# Minibinder design against a Comamonadaceae response regulator

The target is a response regulator transcription factor from Comamonadaceae.

Target sequence: MRPSREGLLAVDVLLVEDLRNVQAAMVDMLHGLGDYRVVATISTEAEALAWLDQHPGAWGLAVIDLVLDQGSGMSVIMRCRKTAPDARVVVFSNFVSPVIRAHCLKLGADAAFDKNSELSEFAEYCAHLSPHAKRPQPSA

Starting binder sequence: NEGLDEEDVKFAKAVLELLENTPKSEISKDDLREMLRDVLRLYERVDAIYDRRKEERRRRGRSEEDEEEDEEEEEFLNKLVMIILMIEKYLQ

Predicted complex (target, then binder):
């Protein structure tokens, strides 16, 4: 009987967030919520798109800030869906109004949460997310 | 013709240029709230129009030209959403 490796049970996370102190806090939070391993912390749209193109299917959860100093998180959502159709994409950003949330879902996000008012909801979503279950597949 | 409405594009461009070229401290909160209301109304209207167009294109069997039209409309919606985010950030 082989000992299990903790890294083999973890879901690999792409984190797209431009502020280093927020990146660090998010990494700590995700590691504390369960079976997550942050494998990339990326600050710009261009870097995120390049990373996604180079690592198709290499991650199970993306956590995306819409507001980036250089670029937009909306393009990142769309590229996530294109490069990893079975992975989960969650928006965690300031200024997530109902219109913004609805738009993110149309682009392919699985959920969207406001950093200022929905931190607990974000944490609960991530804690209850099944790390190995594929995204439900809607009828195309 | 189904392209983007010229007045809608012109309005979005004018708002974006104002936000990019005017220091945040020089735009009143009331002006920002009015702009937000106007851009939200624009977003809701064109989103509904583009949804209907996308469904019609889907029903008739989408061509490559339809694919380009869908992308152009999606890009405009994304630009409106970015403008909304900029205004909300300025209102902080």
């Amino acid at each position: 009987m082989r000992p299990s490796r903790e890294g083999l049970l973890a879901v690999d996370v792409l984190l797209v967030e431009d502020l280093r102190n927020v990146q660090a806090a998010m990494v700590d939070m995700l590691h504390g919520l369960g079976d997550y391993r942050v494998v990339a912390t990326i600050s710009t749209e261009a870097e995120a798109l390049a990373w996604l193109d180079q690592h198709p299917g290499a991650w199970g959860l993306a956590v995306i800030d819409l507001v980036l100093d250089q670029g937009s998180g909306m393009s990142v959502i769309m590229r996530c869906r294109k490069t990893a159709p079975d992975a989960r994409v969650v928006v965690f950003s300031n200024f997530v109004s109902p219109v913004i949330r609805a738009h993110c879902l149309k682009l392919g996000a699985d959920a969207a949460f406001d950093k200022n008012s929905e931190l607990s909801e974000f944490a609960e979503y991530c804690a209850h997310l099944s790390p190995h279950a594929k995204r439900p597949q809607p009828s195309a | 013709n189904e392209g983007l409405d010229e007045e809608d594009v012109k309005f979005a461009k004018a708002v974006l240029e104002l936000l990019e070229n005017t220091p945040k401290s020089e735009i009143s909160k009331d002006d920002l709230r009015e702009m937000l209301r106007d851009v939200l109304r624009l977003y809701e209207r064109v989103d509904a129009i583009y949804d209907r167009r996308k469904e019609e294109r889907r029903r008739r069997g989408r061509s490559e030209e339809d694919e380009e039209e869908d992308e152009e409309e999606e890009e405009f919606l994304n630009k409106l959403v970015m403008i909304i985010l900029m205004i909300e950030k300025y209102l902080q």

All structures and outcomes here are computational predictions, not experimental measurements.

## Step 1: Val81Phe and Leu85Tyr

Two residues on the binder's third helix become aromatic. Val81 touches the target's Met74, Ile100 and His103, while Leu85 lies against Leu66, Val67, Phe95 and Ile100. Predicted affinity decreases sharply relative to the starting design, the first incumbent. The binder can no longer be placed reliably, probably because one or both rings are too bulky for these enclosed positions.

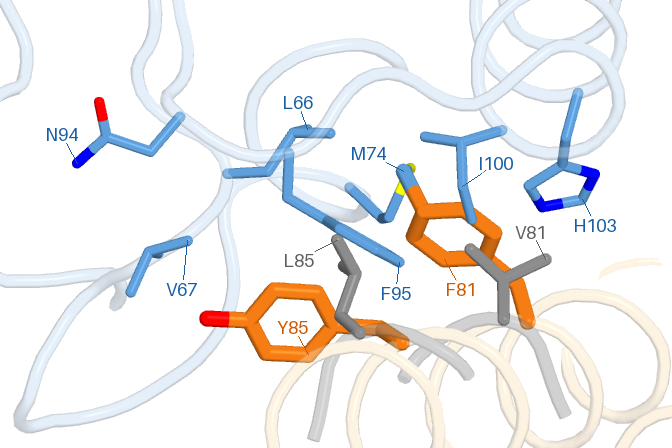
Val81Phe and Leu85Tyr near target Met74, Phe95, Ile100 and His103, with old side chains gray, new ones orange and target residues blue. These views use one predicted model apiece and draw its polar contacts as dashes; only those that persist from model to model count as bonds in the text.

## Step 2: Glu88Met

Binder Glu88, which rests against the target's Phe95, becomes methionine. The modelled interaction gets weaker. Met88 still touches the ring, so the contacts offer no clear explanation, though with target Ser97 nearby the position may prefer a polar tip.

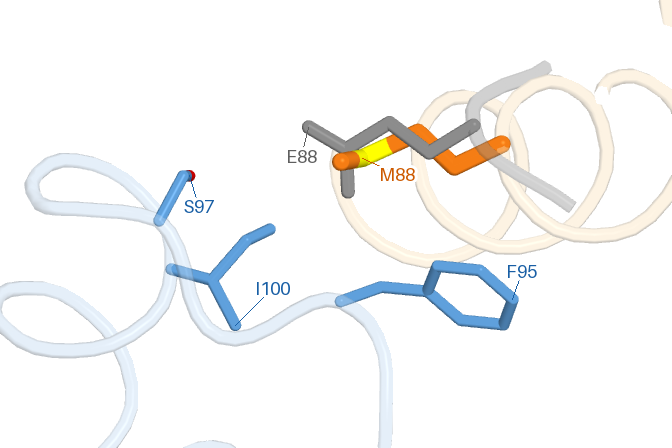
Glu88Met beside target Phe95, Ser97 and Ile100.

## Step 3: Asp51Gln and Gln92Trp

Asp51, on the binder's second helix, forms a salt bridge with target Lys106, and the binder's terminal Gln92 touches target Phe95. With both replaced, predicted affinity is about the same. Gln51 only grazes Lys106, and Trp92 stays against Phe95. New hydrogen bonds, from binder Tyr43 to Lys106 and binder Glu88 to target Ser97, may offset the lost bridge. Neither change is kept.

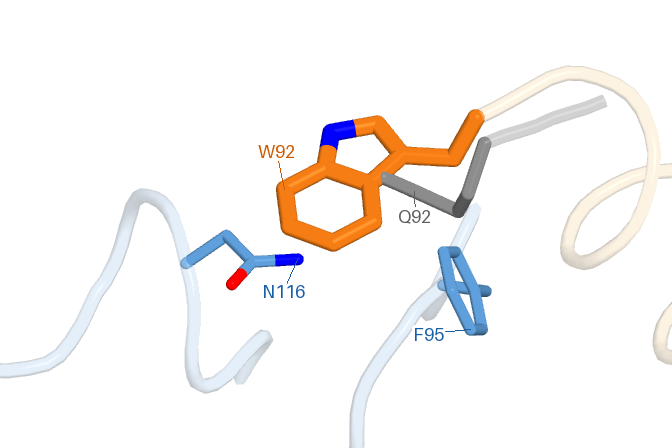
Gln92Trp with target Phe95 and Asn116.

## Step 4: Asn78Asp

Binder Asn78 touches target Met74 and hydrogen bonds to His103. Swapping its amide for a carboxylate makes the modelled interaction much weaker. Asp78 keeps the hydrogen bond but loses the Met74 contact. The shape is nearly identical, so the likely cost is a negative charge beside a hydrophobic surface.

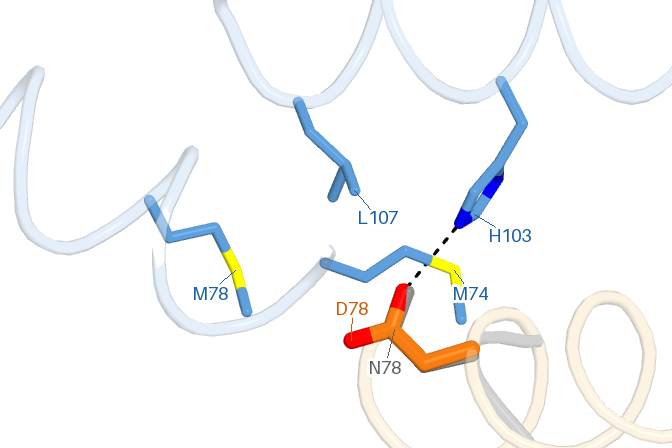
Asn78Asp among target Met74, Met78, His103 and Leu107.

## Step 5: Asn78Phe and Gln92Ala

Phenylalanine replaces binder Asn78, the partner of target Met74 and His103, and alanine replaces Gln92 beside target Phe95. Predicted affinity decreases greatly, and no dependable binding arrangement emerges. Phe78 is the likelier cause, being bulky and unable to make asparagine's hydrogen bond, but this step cannot separate the two changes.

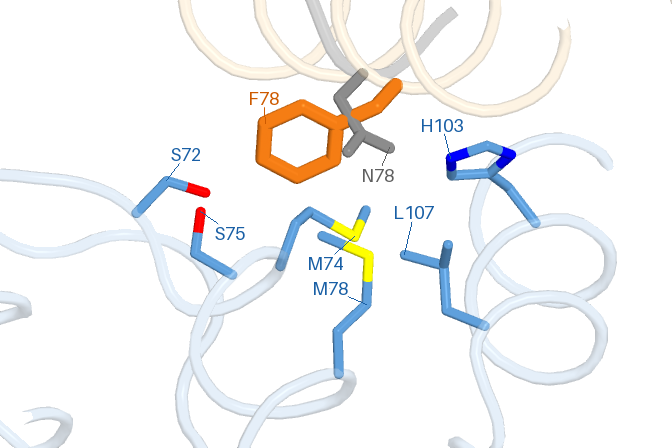
Asn78Phe near target Met74, Met78, His103 and Leu107.

## Step 6: Glu74Gln and Lys79Leu

Both changes remove a charge from the binder's third helix. Glu74 lies against target Met78 and Leu107, whereas Lys79 has no consistent target contact. The modelled interaction gets stronger, and this design becomes the incumbent. Gln74 touches the same two residues, and Leu79 also stays clear of the target. A neutral amide may suit that hydrophobic patch, or leucine may steady the helix; neither change is tested alone.

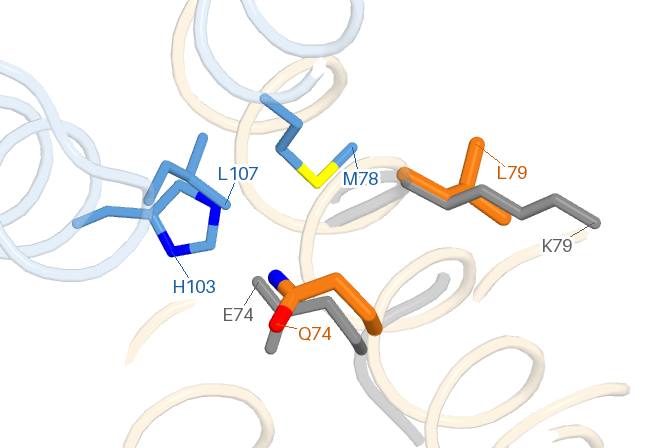
Glu74Gln and Lys79Leu with target Met78, His103 and Leu107.

## Step 7: Tyr43Phe and Asp47Glu

Binder Tyr43 lies against target Val99 and His103 and hydrogen bonds to the histidine, while Asp47 forms a salt bridge with target Lys106. With these two conservative changes, predicted affinity decreases. Phe43 touches both neighbours but loses the hydrogen bond, Glu47 keeps the bridge, and binder Gln74 leaves target Leu107. The missing hydroxyl is a plausible cause, although the longer acid could contribute.

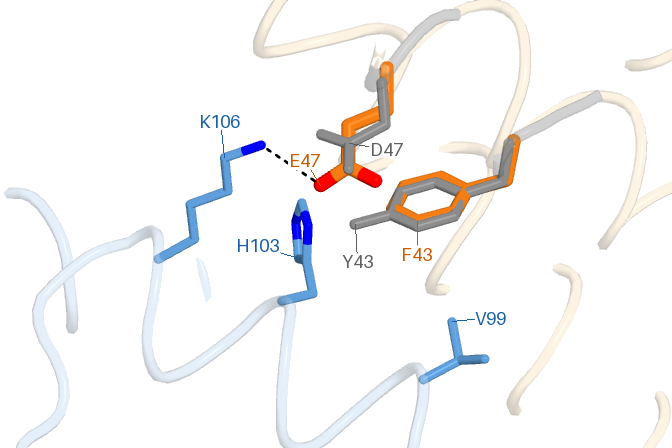
Tyr43Phe and Asp47Glu facing target Val99, His103 and Lys106.

## Step 8: Val81Ile

This change adds one carbon to binder Val81, which sits against target Met74, Ile100 and His103. The modelled interaction is essentially unchanged, and valine stays. Ile81 meets the same residues, suggesting room for a slightly larger branched side chain but no reward for it.

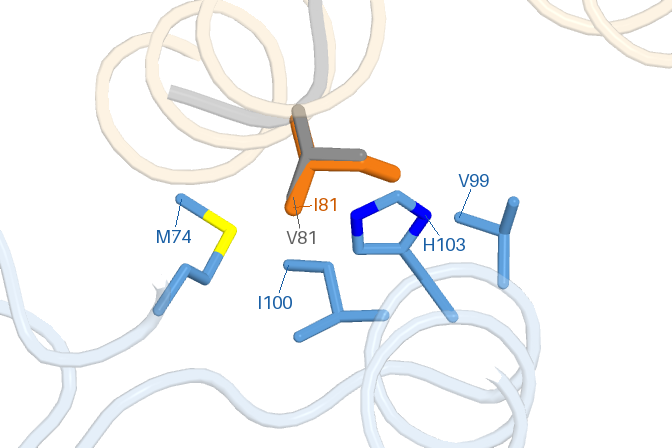
Val81Ile among target Met74, Val99, Ile100 and His103.

## Step 9: Gln92Ala

Binder Gln92, next to target Phe95, is trimmed to alanine on its own. Predicted affinity holds steady, and the change is not kept. Ala92 still touches Phe95, though binder Gln74 loses target Met78. The terminal side chain seems to matter little, which points to Asn78Phe as the main problem in step 5.

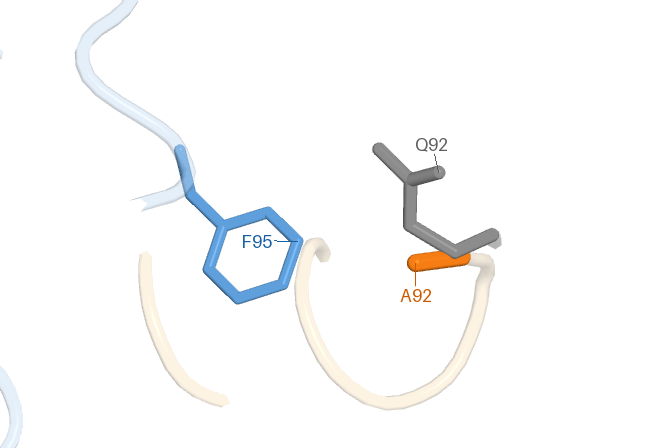
Gln92Ala beside target Phe95.

## Step 10: Leu77Asn

Binder Leu77, which only brushes target His103, becomes a polar asparagine. There is no appreciable shift in predicted affinity, so the incumbent stands. Asn77 is just as peripheral, suggesting that leucine contributes little here. Elsewhere, binder Ile84 loses target Ile100 and binder Leu85 loses Phe95, at no evident cost.

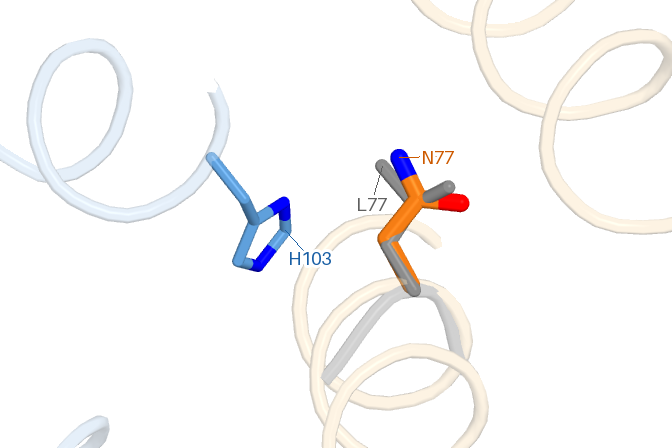
Leu77Asn near target His103.

## Step 11: Lys89Arg

Arginine replaces binder Lys89, which lies along target Phe95. The modelled interaction is about as strong as before, and lysine is retained. Arg89 keeps the contact, while binder Leu85 loses target Leu66. Either long, positively charged side chain appears able to cover the ring.

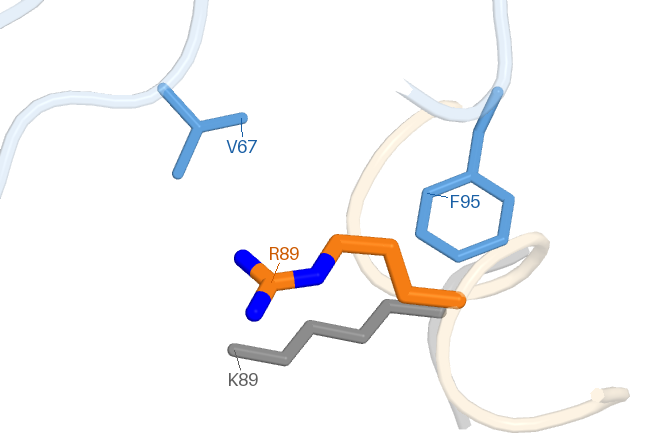
Lys89Arg with target Val67 and Phe95.

## Step 12: Asn78Met and Leu85Ile

In the incumbent, binder Asn78 contacts target Met74 and hydrogen bonds to His103, and Leu85 nestles against Leu66, Phe95 and Ile100. Replacing both brings a large decrease in predicted affinity, leaving the binder's placement uncertain. Methionine cannot reproduce the amide's hydrogen bonding, and isoleucine branches closer to the backbone than leucine. Either could spoil the fit.

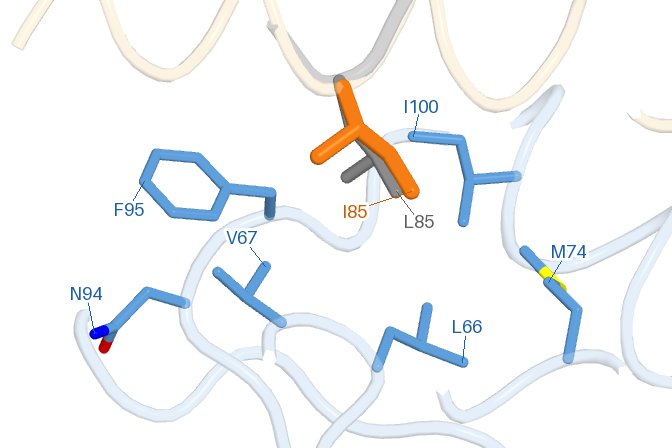
Leu85Ile among target Leu66, Val67, Met74, Phe95 and Ile100.

## Step 13: Glu88Asp

Binder Glu88, which hydrogen bonds to target Ser97 in the incumbent, is shortened by one carbon. Predicted affinity stays level, and the change is set aside. Asp88 touches Phe95 instead of bonding to Ser97, and binder Gln74 loses target Met78. The glutamate's hydrogen bond apparently brings little net benefit.

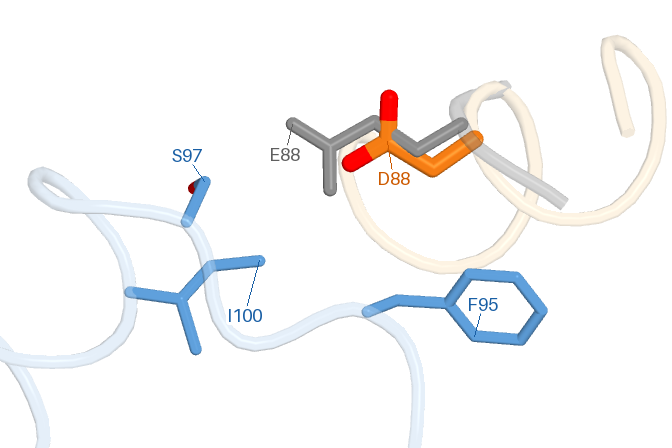
Glu88Asp beside target Phe95, Ser97 and Ile100.

## Step 14: Leu77Tyr

Tyrosine takes the place of binder Leu77, at the fringe of target His103. The modelled interaction gets far weaker. Yet Tyr77 rests against His103 and hydrogen bonds to Lys106, while binder Gln74 loses target Leu107. These contacts do not readily explain so large a drop. Since the smaller asparagine is tolerated, the ring may crowd the arrangement around His103 and Lys106.

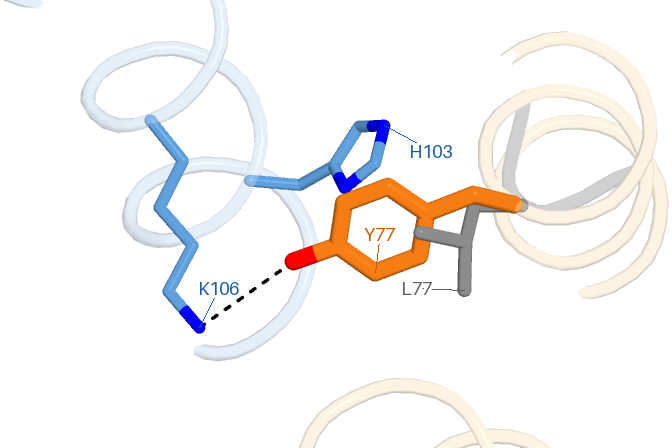
Leu77Tyr with target His103 and Lys106.

## Step 15: Asp47Tyr

Binder Asp47, a salt bridge partner of target Lys106, becomes tyrosine. Predicted affinity decreases steeply. Tyr47 lies against the lysine and hydrogen bonds to it, but binder Asp51 also loses its bridge. A neutral ring seems a poor substitute for two acids paired with this positive charge.

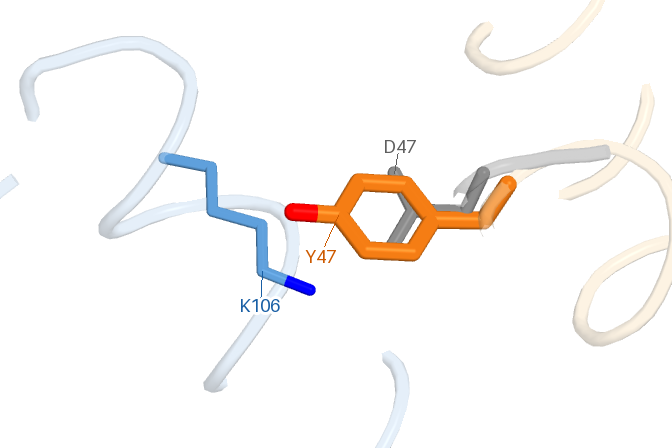
Asp47Tyr facing target Lys106.

## Step 16: Glu88Gln

Binder Glu88, hydrogen bonded to target Ser97, becomes its neutral amide counterpart. The modelled interaction gets much stronger, and this design becomes the incumbent. Gln88 keeps the Ser97 bond and adds one to the backbone of target Phe95, although binder Gln74 loses target Met78. Glutamine can donate a hydrogen bond to a backbone carbonyl, which charged glutamate, aspartate and methionine cannot. That probably explains the gain better than charge removal alone, given the result with methionine.

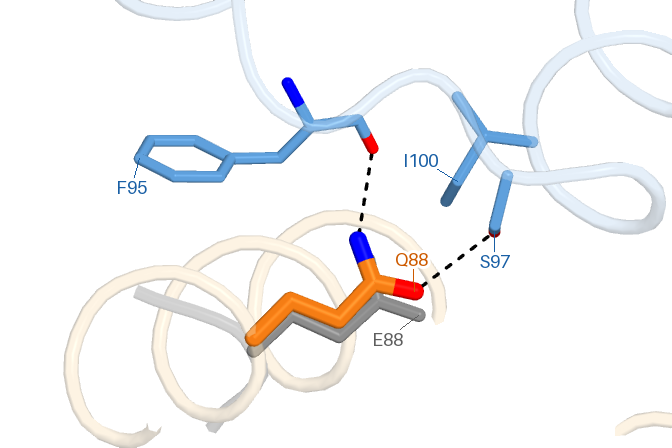
Glu88Gln beside target Phe95, Ser97 and Ile100.

## Step 17: Tyr43Leu

Leucine replaces binder Tyr43, which covers target Val99 and His103 and hydrogen bonds to the latter. The result is a large decrease in predicted affinity. Leu43 scarcely reaches Val99 and loses His103 altogether, although binder Gln74 regains target Met78. Together with step 7, this suggests that both the ring and its hydroxyl matter.

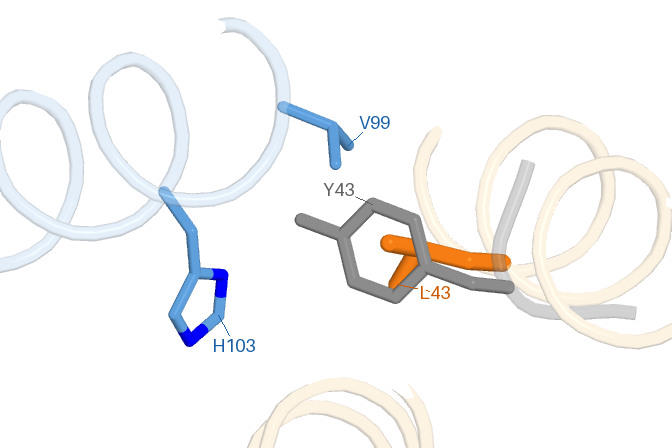
Tyr43Leu near target Val99 and His103.

## Step 18: Ile49Glu and Val81Ile

Binder Ile49, on the second helix, has no lasting target contact, while Val81 now touches target Met74 and His103. Changing both leaves the modelled interaction much as it is, and neither change is kept. Glu49 stays away from the target, and Ile81 adds a contact with Ile100. As in step 8, the extra carbon seems to fit without helping.

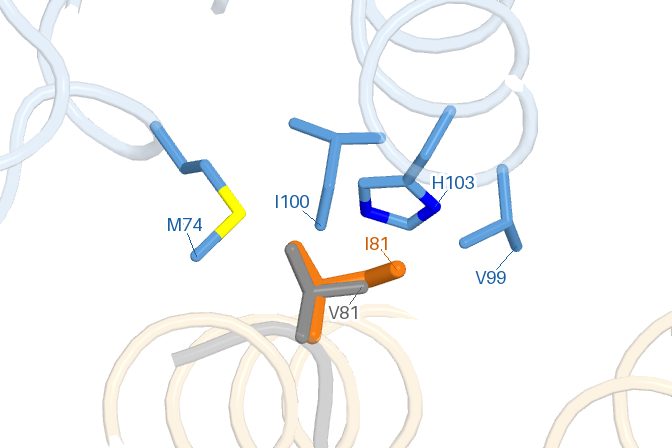
Val81Ile with target Met74, Val99, Ile100 and His103.

## Final design

The best design is the incumbent from step 16, carrying Glu74Gln, Lys79Leu and Glu88Gln. Its interface is modelled with confidence, and its predicted affinity is much higher than that of the starting design.

Final binder sequence: NEGLDEEDVKFAKAVLELLENTPKSEISKDDLREMLRDVLRLYERVDAIYDRRKEERRRRGRSEEDEEEDEEEQEFLNLLVMIILMIQKYLQ

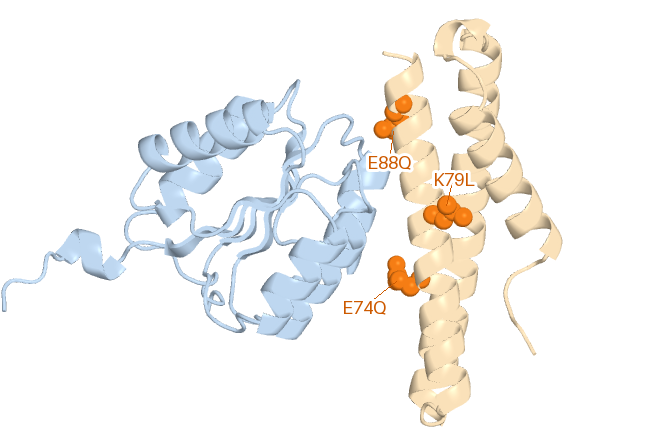
The final complex, with the target pale blue, the binder pale orange and side chains that differ from the start as orange spheres.

## What this target wants from a binder

The predictions favor compact aliphatic side chains against the target's Leu66, Met74, Phe95 and Ile100: valine or isoleucine at binder position 81 and leucine at 85, flanked by the untested Met82 and Ile84. Leucine is the only residue supported at 85, although its replacements always come with a second change.

Around this core, they favor specific polar partners. Binder Gln88 gives the clearest gain, bonding to target Ser97 and the Phe95 backbone. Binder Tyr43 and Asn78 both hydrogen bond to target His103, while covering Val99 and Met74 respectively. Target Lys106 calls for an acid at binder position 47, with Asp51 as a seemingly more dispensable second partner. Gln74 and Leu79 are favored as a pair, though neither makes a steady contact in the final model.

Binder positions 89 and 92 tolerate the changes tried, as does 49. The predictions argue against aromatics at 81 and 85 together, tyrosine at 47 or 77, leucine at 43, methionine at 88, and an acid or a large hydrophobic residue at 78. Extra contacts alone do not ensure higher predicted affinity; size, charge and hydrogen bonding need to match the site.